Reading a nanobody interface, one variant at a time

The surface this nanobody covers is a patch of strands and loops on an Ig-like domain-containing protein from Microgastrinae. It offers exposed backbone, several nonpolar side chains and a few charged ones.

Target sequence: MITAPVITDFVGSMLVSQDSTVVLPCLAQGEPKPKIIWQSFNGTITHKMNPRYEILSNGDLLISSLKWEDMGGYICIARSKLGEDRQSTFIYPVQNSRLT

Starting nanobody: QVQLVETGGGLVQTGGSLRLSCKASGRNASGYDMGWFRQAPGKERDFVAKIDWSGSSTTYADSVKGRFTISRDNASNMVYLLMNNLKPEDTAVYYCAALVLRPVRSYTYVYELYWGQGTQVTVSS

Numbering runs sequentially along each chain, without an antibody scheme. At the start, the binder's third variable loop, CDR3, forms backbone hydrogen bonds with target Ser13 and Leu15, while its framework rests against target Phe90, Tyr92 and Val94. Every substitution is made in the binder and judged against the baseline, the best design so far. However plausible, all structures and outcomes here are computed, not measured.

Problem: Does tryptophan in place of Leu99, in CDR3, make the binder stick better?

Solution: No, predicted binding is far worse. Binder Leu99 lies against target Leu15, and with tryptophan no reliable complex emerges. The double ring may be too bulky for this spot, so leucine stays.

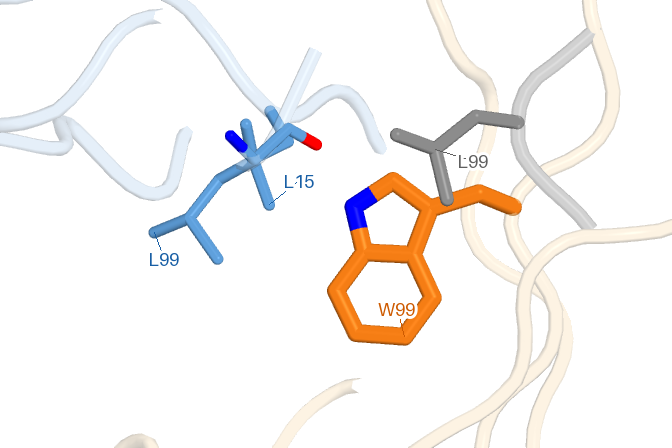
Tryptophan (orange) in place of binder Leu99 (gray), with target Leu15 and Leu99 (blue). The close-ups each come from a single predicted structure, whose polar contacts are dashed; the discussion ignores those that don't recur across predictions.

Problem: Sort valine in place of Leu99 plus glycine in place of Glu112, both in CDR3: stronger binder, weaker binder or no change?

Solution: A much weaker binder is predicted. The original residues touch target Leu15 and Val11, respectively, and the variant cannot be placed with confidence. Both side chains shrink, but either loss could be responsible.

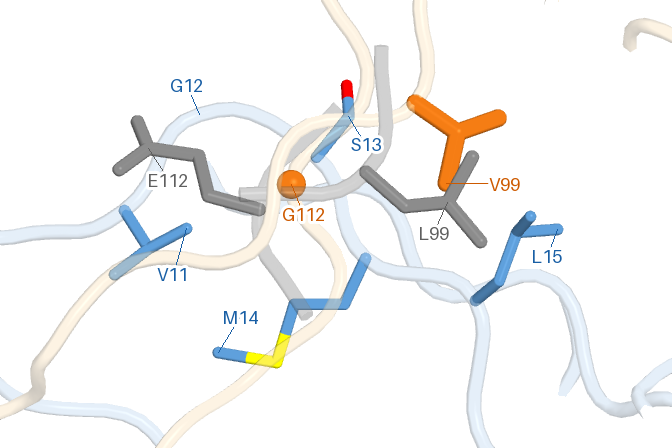
Valine and glycine in place of Leu99 and Glu112, with target Val11 through Leu15.

Problem: Does isoleucine in place of Glu112 cost any binding?

Solution: Yes, predicted binding falls. Isoleucine still touches target Val11, but the loop's other contacts shift. Binder Arg105 and Val110 gain target Pro25 and Val16, respectively, while binder Val104 and Tyr107 lose target Val23, and Tyr107 loses its hydrogen bond to target Asp60. The trade appears unfavorable, and glutamate stays.

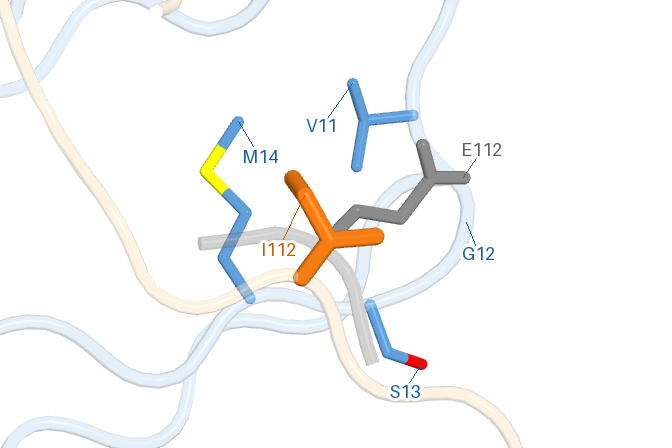
Isoleucine in place of Glu112, with target Val11 through Met14.

Problem: Does histidine in place of Glu112 improve the grip?

Solution: No, modelled binding is far worse. Where glutamate meets target Val11, histidine leaves no dependable arrangement to inspect. Since isoleucine also does worse, glutamate's charge or flexible shape may matter.

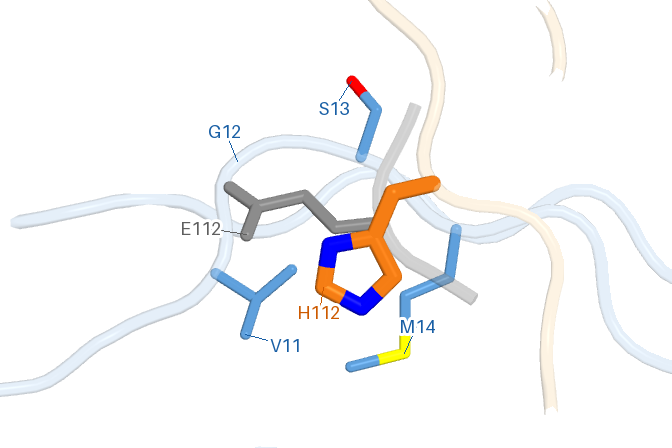
Histidine in place of Glu112, with target Val11 through Met14.

Problem: Where does arginine in place of Gly31, in CDR1, belong: stronger, weaker or unchanged?

Solution: Stronger, by prediction. Neither residue keeps a steady contact with the target, so the contacts do not explain the gain. Arg31 joins the baseline.

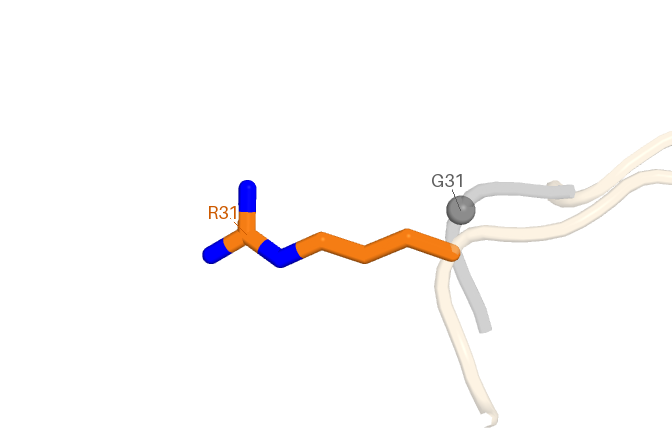
Arginine in place of Gly31, with no target residue near enough to draw.

Problem: Is there a price for leucine in place of Arg105, in CDR3?

Solution: Yes, a large loss of predicted binding. In the baseline, Arg105 forms salt bridges with target Asp9 and Asp60. Uncharged leucine cannot pair with these acids, which probably explains why the variant finds no convincing fit.

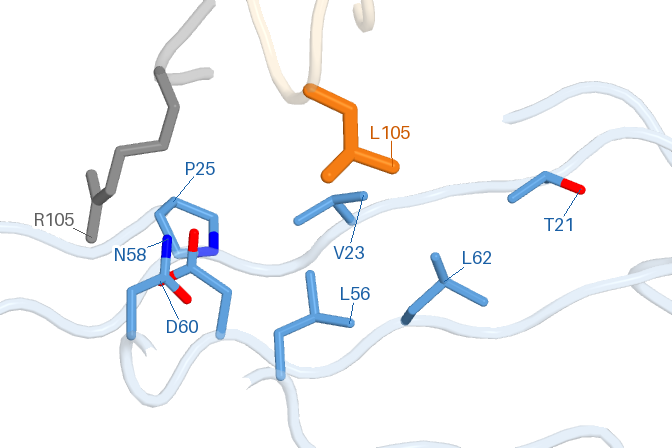
Leucine in place of Arg105, overlaid on the baseline pose, with target Val23, Pro25, Asn58 and Asp60.

Problem: Do lysine in place of Leu99 and asparagine in place of Arg102, both in CDR3, help the binder stick?

Solution: No, binding is predicted to be far worse, and the complex becomes uncertain. Lysine brings charge to a position that faces nonpolar target Leu15. Asparagine removes an arginine that pairs with target Asp9 and lies against Val11. Either could hurt.

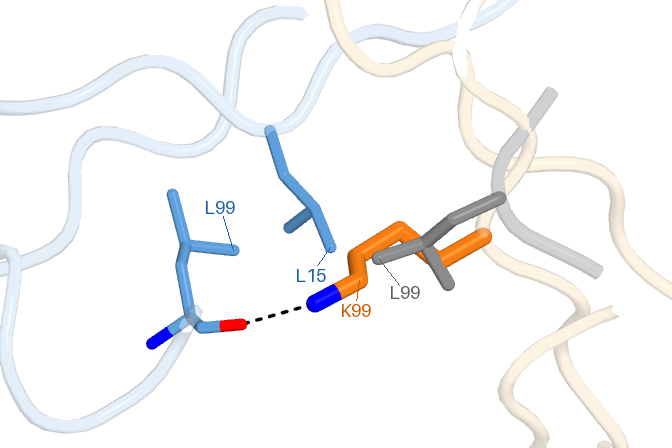
Lysine in place of binder Leu99, with target Leu15 and Leu99.

Problem: Classify isoleucine in place of Arg102: stronger, weaker or no change?

Solution: Much weaker in the prediction, with no trustworthy placement. Isoleucine could in principle cover target Val11 as arginine does, but it cannot form the salt bridge to target Asp9. This suggests that the charge matters.

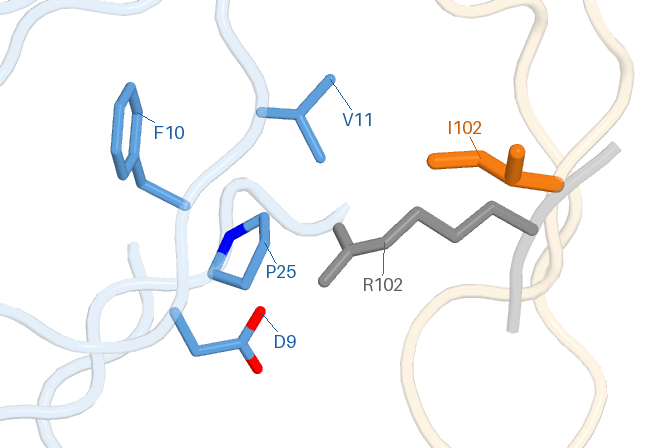
Isoleucine in place of Arg102, with target Asp9, Phe10, Val11 and Pro25.

Problem: Does arginine in place of Tyr111, in CDR3, cost anything?

Solution: No, it gains predicted binding. The backbone hydrogen bond to target Leu15 persists, and arginine also nestles against that leucine, as its long carbon stem can allow. Binder Arg105 picks up contact with target Leu27 too. The added packing may explain the gain, and Arg111 is carried forward.

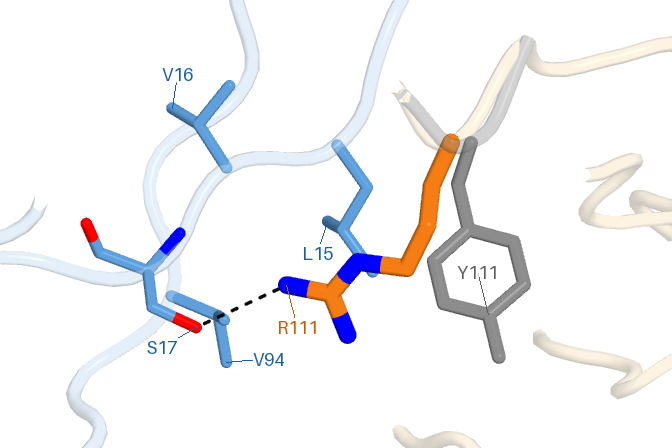
Arginine in place of Tyr111, with target Leu15, Val16, Ser17 and Val94.

Problem: Does phenylalanine in place of Arg105 tighten binding?

Solution: No, computed binding is far worse, with no settled complex. Baseline Arg105 pairs with target Asp9 and Asp60, hydrogen bonds to the backbone of target Cys26 and touches target Leu27. Like leucine, phenylalanine has neither charge nor side-chain donors, so this site seems to need polar chemistry.

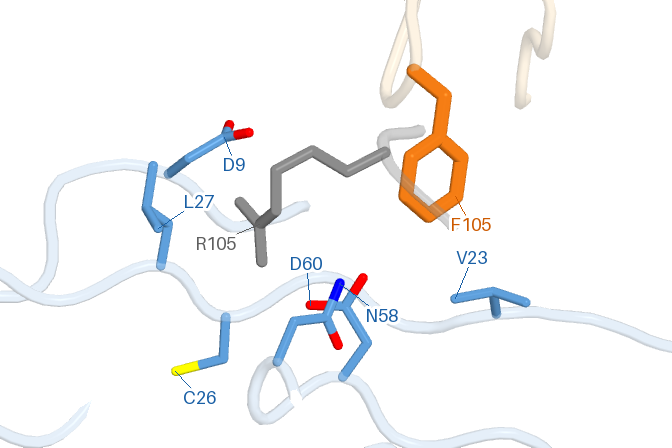
Phenylalanine in place of Arg105, with target Asp9, Cys26, Leu27 and Asp60.

Problem: Sort serine in place of Val110 plus leucine in place of Glu112, both in CDR3: stronger, weaker or unchanged?

Solution: Far weaker, as modelled. Binder Val110 covers target Met14 and binder Glu112 meets target Val11, whereas the variant has no reliable placement. Small, polar serine may suit methionine poorly, but its effect cannot be separated from the loss of glutamate.

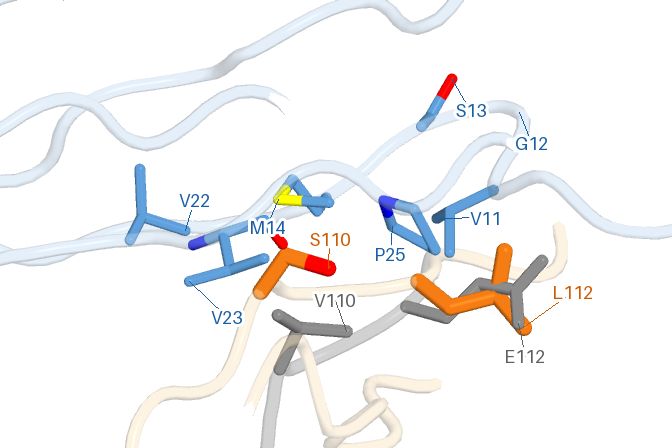
Serine and leucine in place of Val110 and Glu112, overlaid on the baseline pose, with target Val11 and Met14.

Problem: Do phenylalanine in place of Leu99 and tyrosine in place of Glu112 sacrifice any binding?

Solution: Yes, predicted binding drops sharply. Two aromatic rings replace the side chains beside target Leu15 and Val11, and no credible complex results. Crowding is possible, though neither substitution can be singled out.

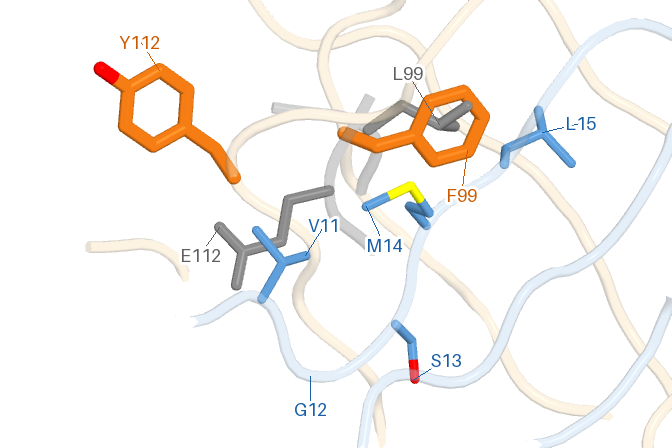
Phenylalanine and tyrosine in place of Leu99 and Glu112, overlaid on the baseline pose, with target Val11 through Leu15.

Problem: Does histidine in place of Arg111 make the binder hold better?

Solution: No, predicted binding is worse. Histidine keeps the backbone hydrogen bond to target Leu15 but loses the packing against it, and binder Trp115 stops resting on target Ser13. Tyrosine also lacks the Leu15 packing, so a flexible chain may fit better than a ring. Arg111 stays.

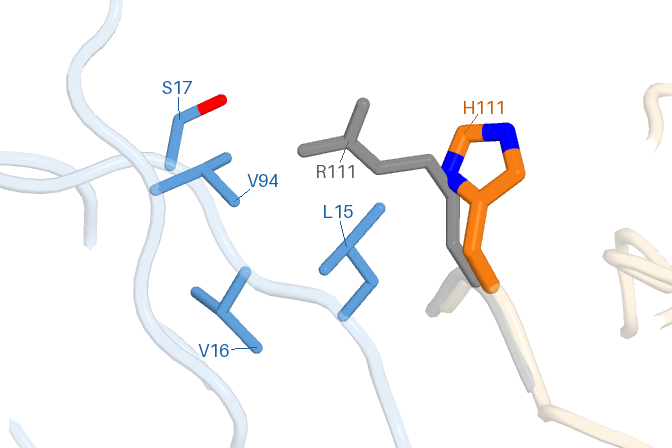
Histidine in place of Arg111, with target Leu15, Val16, Ser17 and Val94.

Problem: Which bin takes asparagine in place of Leu113, in CDR3: stronger, weaker or no change?

Solution: Weaker, by a large predicted margin. Leu113 bonds backbone to backbone with target Ser13 and sits among target Ser13, Met14, Leu15 and Tyr92. The variant has no clear binding position, probably because an amide suits this largely nonpolar cluster poorly despite its similar size.

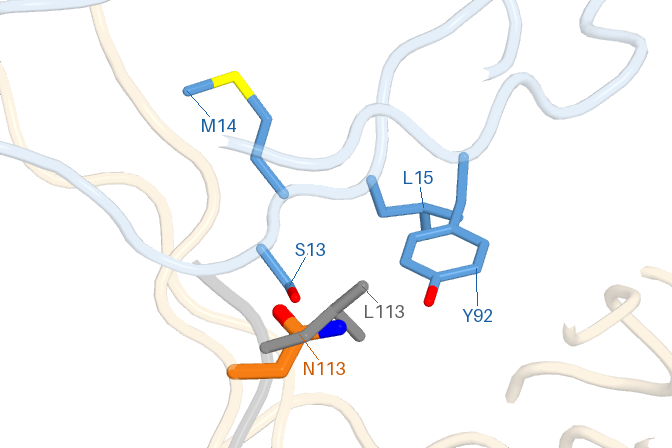
Asparagine in place of Leu113, overlaid on the baseline pose, with target Ser13, Met14, Leu15 and Tyr92.

Problem: Is binding lost with isoleucine in place of both Val104 and Leu113, in CDR3?

Solution: No, predicted binding improves. Ile113 keeps leucine's backbone bond and packing partners. Ile104 holds target Pro25 but gives up Val23, while binder Trp115 gains a hydrogen bond to target Ser13. Reshaping these side chains while keeping them nonpolar may refine the fit. Neither earns the credit alone, and both enter the baseline.

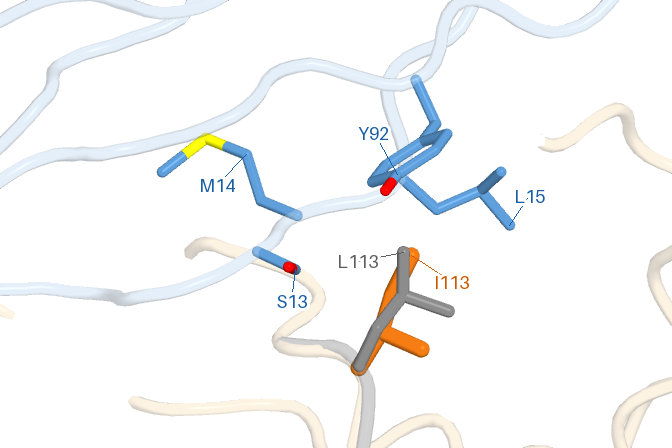
Isoleucine in place of Leu113, with target Ser13, Met14, Leu15 and Tyr92.

Problem: Does aspartate in place of Ser106, in CDR3, strengthen binding?

Solution: No, predicted binding stays roughly where it is. Neither side chain has a lasting target contact, which may be why the added charge is tolerated. The baseline keeps serine.

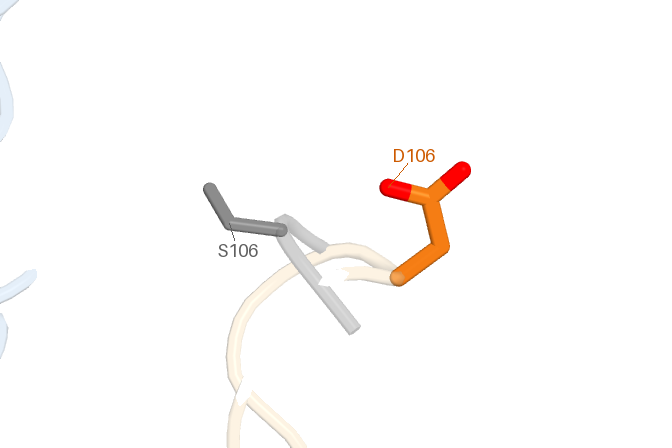
Aspartate in place of Ser106, with the baseline overlaid on the variant's pose and no target residue near enough to draw.

Problem: Sort leucine in place of Lys50 plus serine in place of Trp53, both in CDR2: stronger, weaker or unchanged?

Solution: A stronger binder is predicted. Lys50 only grazes target Leu15, and Trp53 has no consistent partner. Now Leu50 lies against the target's Leu99, and Ser53 hydrogen bonds to target Thr100. Binder Asp33, in CDR1, also gains contact with target Leu99 and hydrogen bonds to the side chain and backbone of Thr100. Together the substitutions seem to accommodate the end of the target chain, and both are kept.

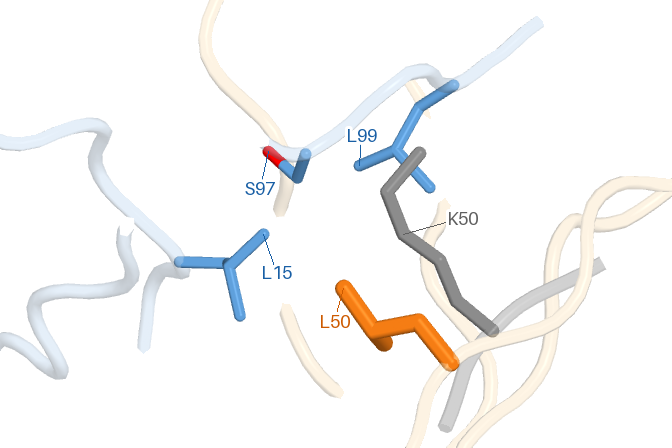
Leucine in place of Lys50, with target Leu15, Ser97 and Leu99.

The best design overall carries Arg31, Leu50, Ser53, Ile104, Arg111 and Ile113. It is predicted to bind far better than the start, with a confidently modelled interface.

Final nanobody: QVQLVETGGGLVQTGGSLRLSCKASGRNASRYDMGWFRQAPGKERDFVALIDSSGSSTTYADSVKGRFTISRDNASNMVYLLMNNLKPEDTAVYYCAALVLRPIRSYTYVREIYWGQGTQVTVSS

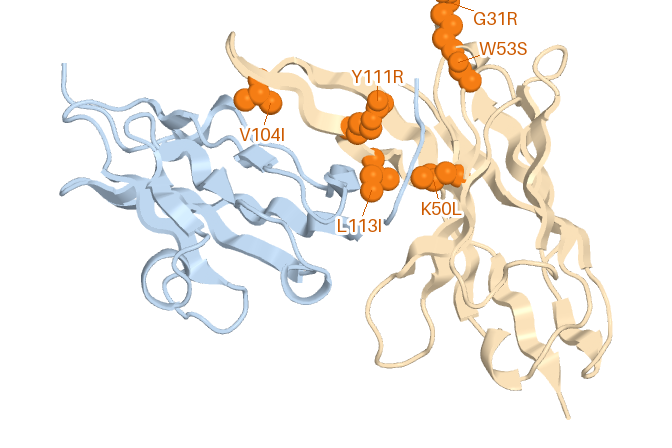
The final complex, with the target pale blue, the binder pale orange and the substituted side chains as orange spheres.

The predictions favor a CDR3 whose positions 111 and 113 pair with the backbone of target Leu15 and Ser13. Around those bonds they favor aliphatic packing from binder Leu99, Val110 and isoleucine or leucine at 113, with arginine at 111 and glutamate retained at 112. Binder Arg102 and Arg105 supply positive charge for target Asp9 and Asp60, while binder Tyr107 hydrogen bonds to target Asn58 and Asp60.

Outside CDR3, the framework's contacts with target Phe90, Tyr92 and Val94 persist, though no variant tests them. Binder Leu50 and Ser53 are favored as a pair beside target Leu99 and Thr100, and binder Arg31 is favored without an evident contact.

The predictions argue against nonpolar replacements for binder Arg102 or Arg105, a bulky ring at 99, a polar amide at 113, histidine or tyrosine at 111, and giving up Glu112.